The surface this nanobody covers is largely helical, with hydrophobic patches set among charged side chains. It belongs to a DUF4296 domain-containing protein from Flavobacterium. All structures and changes in binding described here are predictions, not measurements.

Target sequence: MKKGILLIAVLFVSWSCKKELVSKPEGLIDSEKMMAIMYDLSLLDALKYETISLKDSIKIDPSGYVFKKYQIDSLQFAQSNSYYAANYIVYKEMHDAVIKRLEDKKQVVDSLSRGN

Starting nanobody: QVQLQESGGGLVQAGGSLRLSCAASGSVDMSGLAGWYRQAPGKEREFVAGILGDIILGYADSVKGRFTISRDNAKNTVYLQMNSLKPEDTAVYYCAVDAPAFSFGGRSPLGDFDYWGQGTQVTVSS

Predicted starting complex, target first:
């Protein structure tokens, strides 16, 4: 009985000590800009759109367009996302802020989705 | 302080054309979600067209094929080209821009867009 309690305590302590924070990437996108990027990506995804540029008559890749707009690349975005996702409380708050903003645009999204 | 200004409205005969412009004074980035809305007397404001940067998001069914939304990055200006105008298009036209500042202590959104213009009257005579 005492040996089993000691083993459980040792396992508990070992798990607590093994948690490491994800390293901050060199090109970390700050949280405000990251949320703006997440918003634009989520808005385009929610609209289920066919993308046509009036100037160029070419189909635009949503992720590629957004990354160009914010002057970032896919690696920088992925590393930043992993960094923020490592703290699930912060990451949830970021997503909740983006979702709330999208909900405020519900009338616009509904209007654009109809007939498309 | 953000100020959106519409221009290009006026009186036109049915079948005619108008081009509306929306420009911001100050530091508003017009590359966010932007749109055109209209409100006829005694009616609710209705969606007309939407754009995100250079991506056209869509049009109201009543204007598809006749109206075109666009943006000029160099002028930081959003446009609405209105062709084949009908008396039913008579309304005050508003531009709107969404330029959110995301922060954990930031402002609470109150409506569809952060900024609205003053409006420009479009009157189409039969």
């Amino acid at each position: 009985m005492k040996k089993g309690i000691l083993l459980i305590a040792v396992l508990f302590v070992s798990w607590s000590c093994k948690k490491e924070l994800v390293s901050k990437p060199e090109g970390l996108i700050d949280s405000e800009k990251m949320m703006a990027i997440m918003y634009d990506l989520s808005l385009l995804d929610a609209l289920k759109y066919e993308t046509i540029s009036l100037k160029d008559s070419i189909k635009i890749d949503p992720s590629g367009y957004v990354f160009k707009k914010y002057q970032i690349d896919s690696l920088q975005f992925a590393q930043s996302n992993s960094y923020y996702a490592a703290n699930y409380i912060v990451y949830k708050e970021m997503h909740d802020a983006v979702i709330k903003r999208l909900e405020d645009k519900k009338q616009v999204v509904d209007s654009l989705s109809r007939g498309n | 302080q953000v100020q959106l200004q519409e221009s290009g409205g006026g009186l036109v005969q049915a079948g005619g054309s108008l081009r509306l412009s929306c420009a911001a004074s100050g530091s508003v980035d017009m590359s966010g979600l932007a749109g055109w809305y209209r409100q006829a007397p005694g009616k609710e404001r209705e969606f007309v067209a939407g754009i995100l940067g250079d991506i056209i998001l869509g049009y109201a069914d009543s204007v598809k094929g006749r109206f075109t939304i666009s943006r000029d990055n160099a002028k930081n200006t959003v446009y609405l080209q209105m062709n084949s105008l009908k008396p039913e298009d008579t309304a005050v036209y508003y531009c709107a821009v969404d330029a959110p500042a995301f922060s954990f202590g930031g402002r609470s959104p109150l409506g569809d867009f952060d900024y609205w213009g003053q409006g420009t009257q479009v009157t189409v005579s039969s």

Numbering is sequential along each chain, not by an antibody scheme. At the start, the binder's CDR2 lies against target D40, L44, L47 and Y65, while its CDR3 reaches Y39, R101 and K105. Framework residue F47 rests on target V108, S111 and L112. Every edit is in the binder, and each variant is compared with the parent sequence, the best design up to that point.

Q: What does I55L/A101R/F113W, spanning CDR2 and CDR3, do?

A: Predicted binding is stronger, and all three edits are kept. L55 still packs against target L44 and Y65, giving up I60 but adding a backbone hydrogen bond to Y65. Binder R101 grazes target E32, and W113 settles on V108, which phenylalanine only brushed. No edit can be credited alone.

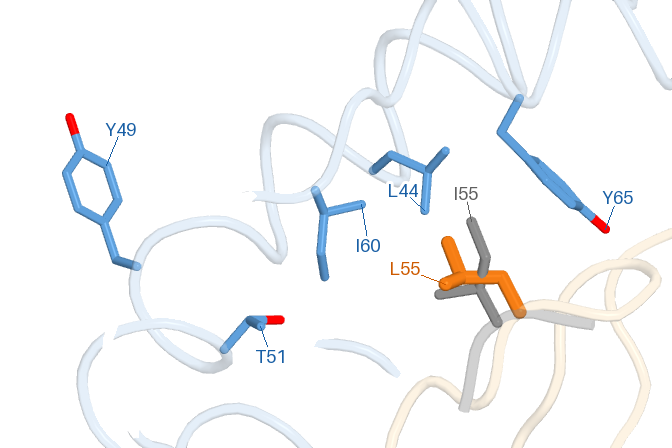
I55L near target L44, I60 and Y65, with the old side chain gray, the new one orange and target residues blue. In every panel, a dashed line is a polar contact in that particular model; the text counts only contacts that most of the models share.

Q: How does L57F in CDR2 fare with D98M in CDR3?

A: Predicted affinity is much lower, with no reliable pose. In the parent, L57 lies on target L47 and L112, while D98 hydrogen-bonds to Y39 and forms salt bridges with R101 and K105. Methionine cannot pair with those charges, and phenylalanine may fit poorly; either could be responsible.

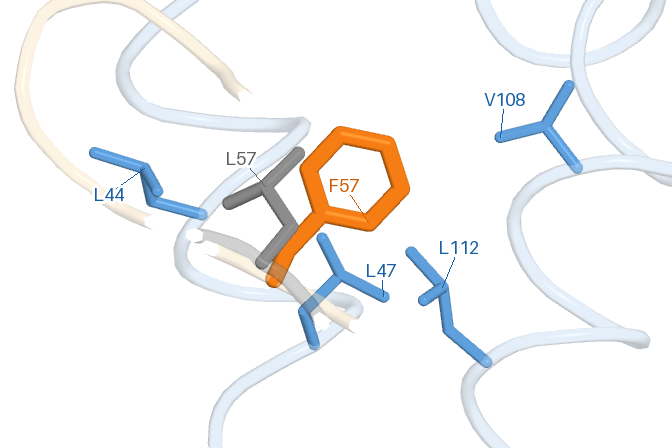
L57F, laid onto the parent's pose, near target L47 and L112.

Q: What about G53S/D54E in CDR2, together with D112G in CDR3?

A: This variant is expected to be a weaker binder, and its placement is uncertain. G53 sat beside target Y65, and D54 and D112 made backbone hydrogen bonds to Y65 and K105. Such bonds depend on loop shape, which adding or removing a glycine could alter.

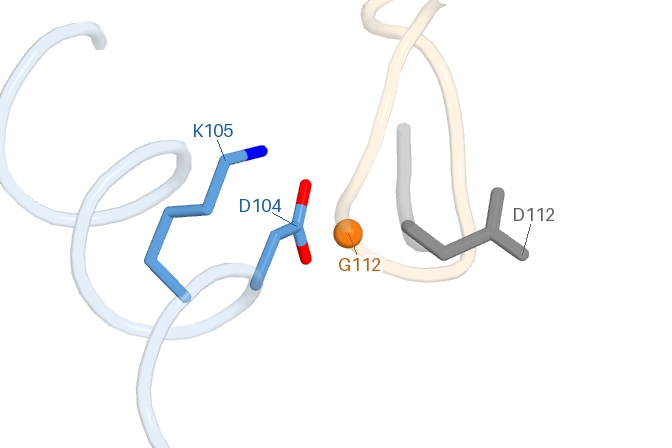
D112G beside target D104 and K105.

Q: What follows from A99D in CDR3?

A: Predicted binding is much stronger, and the edit joins the parent sequence. Alanine had no steady contact, whereas D99 makes a backbone hydrogen bond to target R101. Binder D98 now packs against that arginine and F102 gains a backbone bond to E32, though D98 loses its bond to Y39 and L57 leaves L112. An acid plausibly suits this basic patch and helps reseat the loop.

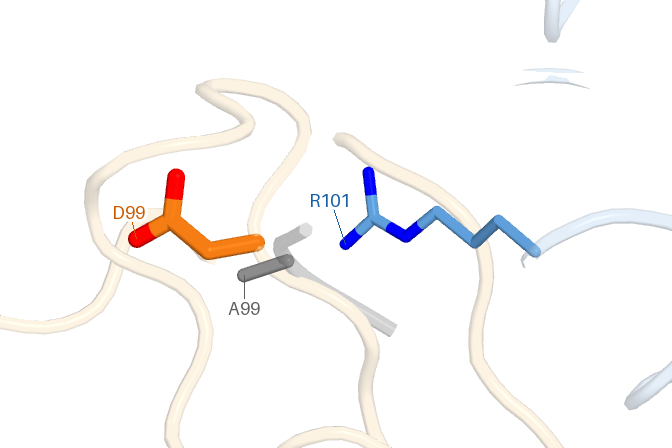
A99D beside target R101.

Q: How does L55F in CDR2 compare?

A: Predicted affinity falls sharply, and no dependable pose emerges. Leucine was packed against target L44 and Y65. Since isoleucine also fits there, the rigid ring is probably the wrong size or shape.

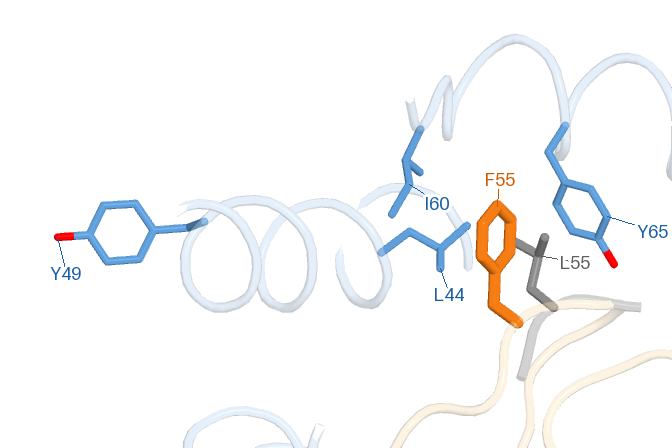
L55F among target L44, Y49, I60 and Y65.

Q: What happens with L52S, also in CDR2?

A: A much weaker binder is expected, with no well-defined pose. L52 packed on target D40 and L44, and a small, polar serine would likely leave that surface poorly covered.

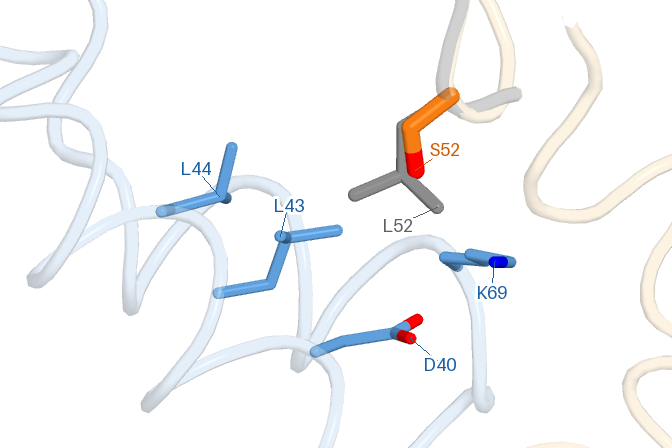
L52S, laid onto the parent's pose, near target D40, L43 and L44.

Q: What does S31N/G58L/D112T, one edit in each CDR, do?

A: Predicted binding is far weaker, and the binder cannot be placed reliably. S31 and G58 only skimmed target K69 and L112, while D112 made a backbone bond to K105. Crowding or altered loop shape is possible, but the cause cannot be separated out.

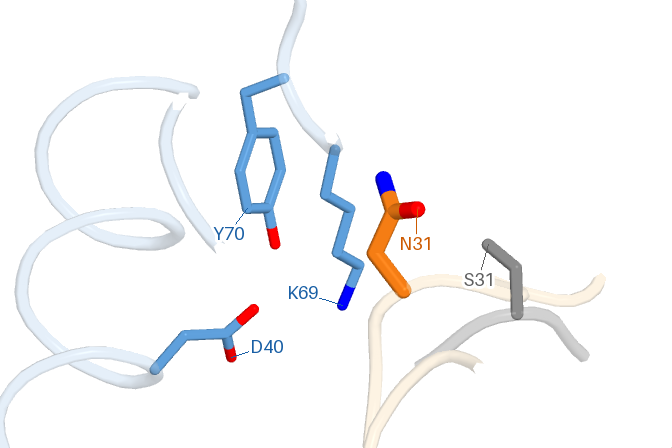
S31N, laid onto the parent's pose, near target D40, K69 and Y70.

Q: And G32L in CDR1?

A: Predicted affinity is much lower, without a trustworthy pose. The glycine made only glancing contact with target K69. It may leave needed room, or allow a backbone turn that leucine resists.

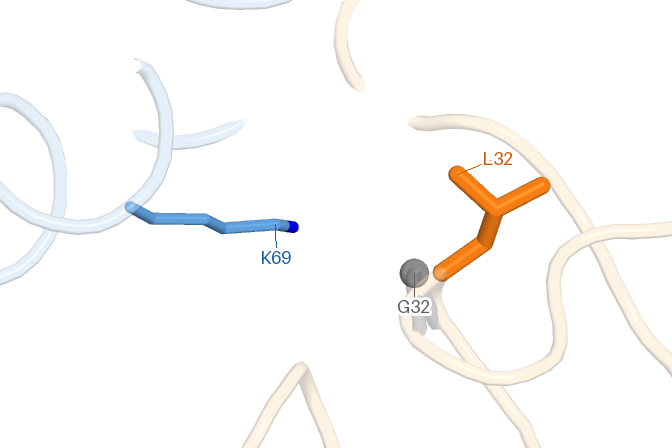
G32L, laid onto the parent's pose, beside target K69.

Q: How does the CDR3 pair S103G/G106R fare?

A: It is expected to be a much weaker binder. S103 hydrogen-bonded to target E32 through both backbone and side chain, while G103 has no steady contact. Position 106 has none before or after. Glycine may loosen the loop, although neither edit is tested alone.

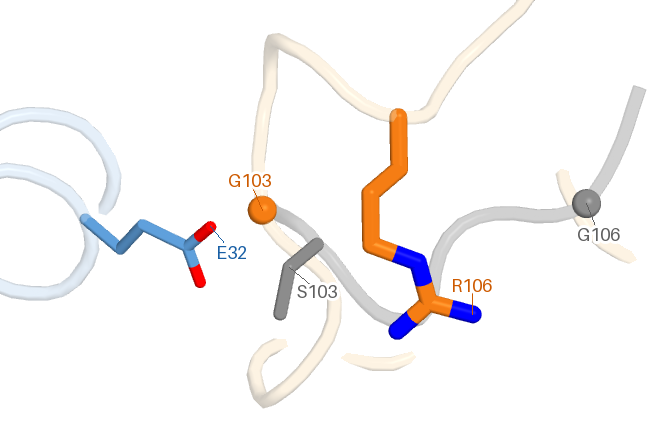
S103G/G106R, with target E32.

Q: What is the effect of Y59Q in CDR2?

A: Predicted binding is about the same, and the parent sequence stays. Tyrosine and glutamine both just brush target L112, so the ring seems to add little.

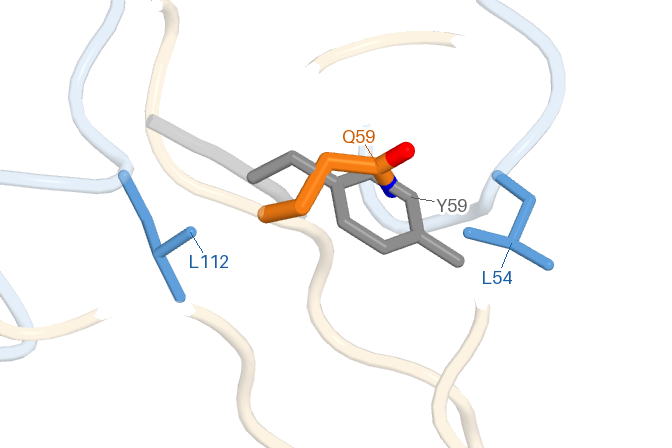
Y59Q near target L54 and L112.

Q: What does S103N in CDR3 do?

A: Predicted affinity is essentially unchanged, and the edit is not kept. Asparagine lightly touches target E32 and M35, and the hydrogen bonds from binder positions 102 and 103 to E32 disappear. Those bonds therefore look dispensable, and their loss alone is unlikely to explain the S103G/G106R result.

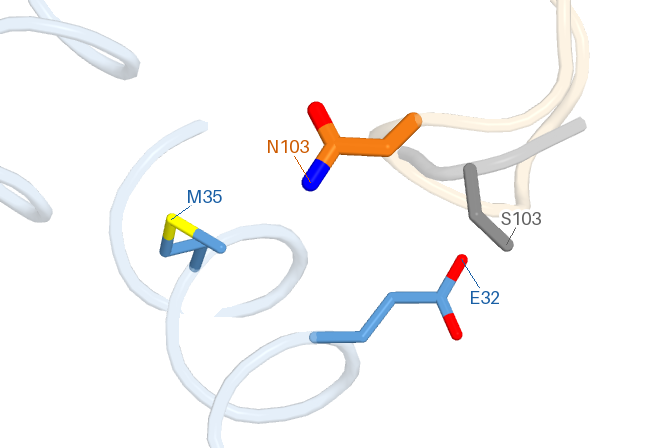
S103N near target E32 and M35.

Q: What comes of A34S in CDR1 with G106R in CDR3?

A: Predicted binding is stronger, and both edits are carried forward. Neither position contacts the target steadily, before or after, although binder L52 now also packs on target L43. Any benefit is presumably indirect. R106 is tolerated here, which casts suspicion on S103G in the earlier pair.

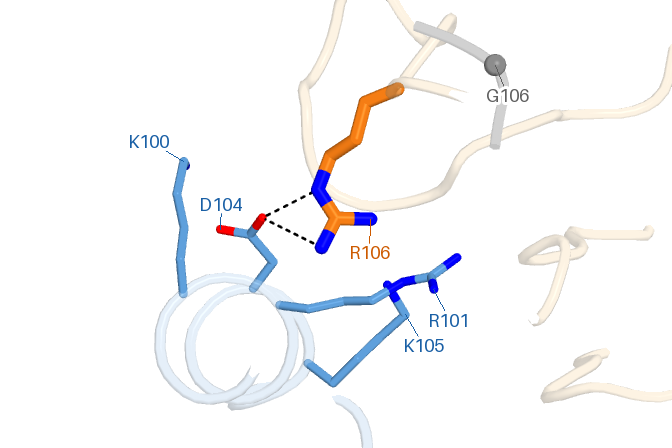
G106R, with target K100, R101, D104 and K105.

Q: How does F102L/W113Y in CDR3 compare?

A: Predicted affinity is lower. F102 nestled among target M35, A36, Y39, A97, V98 and R101, but leucine merely grazes R101. Binder F104 moves onto M35 and A36, and the backbone bonds of D99 and S103 are lost. Y113 packs on target K105 as tryptophan did, so losing the phenylalanine ring is the likelier cause.

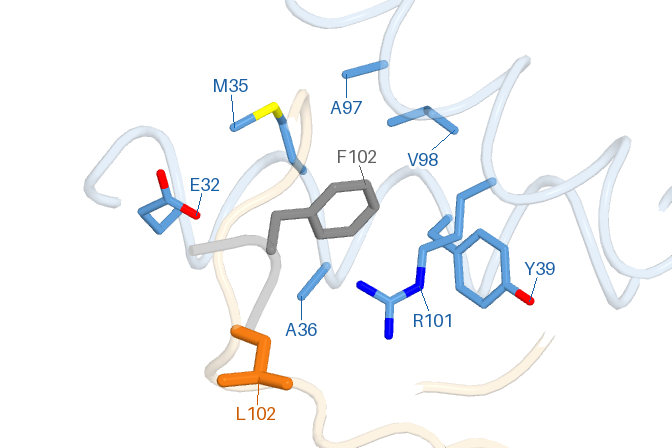
F102L among target M35, A36, Y39, A97, V98 and R101.

Q: What happens with L55W in CDR2?

A: The variant is expected to be a far weaker binder and has no convincing pose. In this parent, L55 fits against target L44, Y49 and Y65 and makes a backbone bond to Y65. As with phenylalanine, an aromatic side chain appears too bulky.

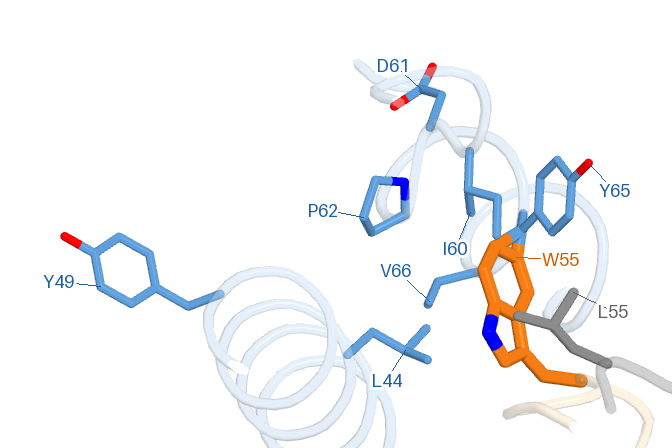
L55W among target L44, Y49, I60 and Y65.

Q: What about D98E in CDR3?

A: Predicted binding holds roughly level, so D98 stays. Glutamate keeps the salt bridges to target R101 and K105, and adds a hydrogen bond to Y39 and packing on K105 for no clear gain. Either acid seems to serve.

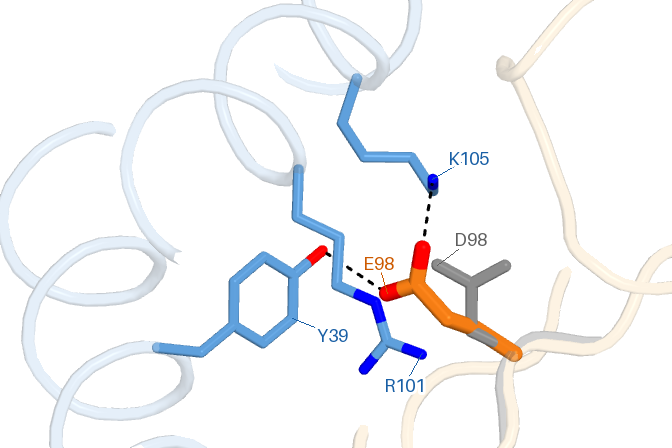
D98E with target Y39, R101 and K105.

Q: How does W113E in CDR3 fare?

A: Predicted affinity is far lower. Tryptophan lay on target K105, whereas glutamate lies against R101 and comes close to the like charge of D104. Backbone bonds from binder F102, S103 and D112 vanish, despite new contacts elsewhere. Repulsion and lost aromatic packing probably both contribute.

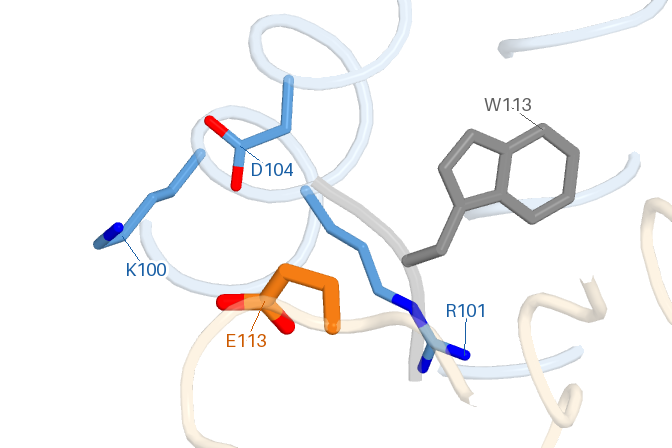
W113E near target K100, R101 and D104, with the old binder laid onto the new pose.

Q: What does M30S/G58S/L110G, across all three CDRs, do?

A: Predicted binding is much weaker, and the pose is unresolved. M30 and L110 had no steady target contact, and G58 only skimmed target L112. Contacts do not explain this result; the loops may lose internal support.

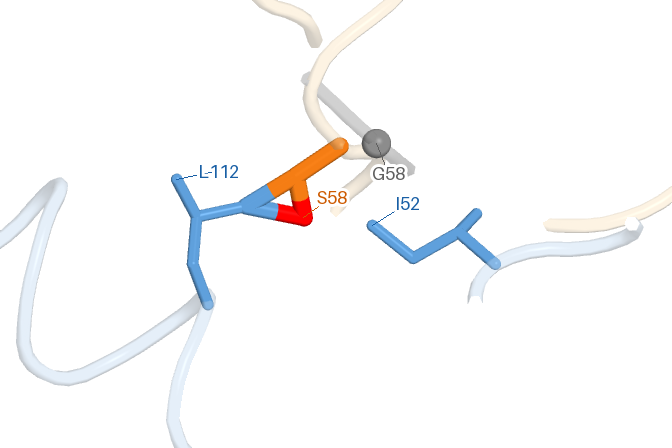
G58S near target I52 and L112.

Q: What follows from G53L in CDR2?

A: A much weaker binder is expected. Glycine lightly touched target Y65 and K69. Leucine packs on K69 and binder D54 gains a hydrogen bond to Y65, but L52 loses target L43. The added bulk may shift or strain the loop, so more contact need not help.

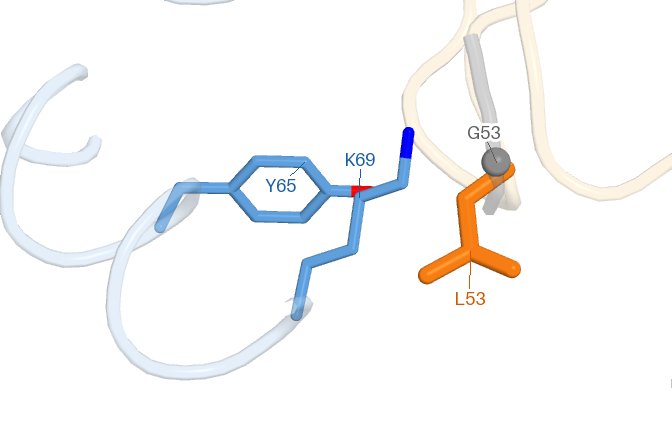
G53L beside target Y65 and K69.

The best design overall is A34S/I55L/A99D/A101R/G106R/F113W. Its predicted binding is much stronger than that of the starting nanobody, and its modelled interface is moderately confident.

Final sequence: QVQLQESGGGLVQAGGSLRLSCAASGSVDMSGLSGWYRQAPGKEREFVAGILGDLILGYADSVKGRFTISRDNAKNTVYLQMNSLKPEDTAVYYCAVDDPRFSFGRRSPLGDWDYWGQGTQVTVSS

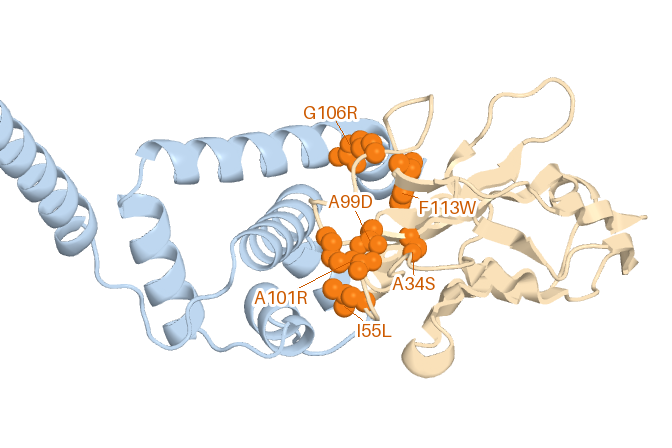
The final complex, with the target pale blue, the binder pale orange and side chains that differ from the start as orange spheres.

Against this target, the predictions favor aliphatic side chains in CDR2: L52 over target D40, L43 and L44, and L55 against L44, Y49 and Y65. Binder L57 covers target L47 and Y49, with L33 and F47 providing further hydrophobic contact, though none of these three is tested alone.

In CDR3, the predictions favor acids around target R101 and K105. Aspartate or glutamate serves at binder position 98, D114 supplies another salt bridge, and A99D is the only edit shown to raise predicted affinity by itself. Aromatic rings appear to suit position 102, among target M35, Y39 and V98, and position 113, on K105. Binder positions 59 and 103 tolerate glutamine and asparagine, respectively.

The predictions argue against aromatics at binder position 55, a small polar residue at 52, bulk in place of G32 or G53, and an acid at 113, close to target D104. Replacing G58 or D112, or putting glycine at 103, also looks risky, although that evidence comes only from combined edits.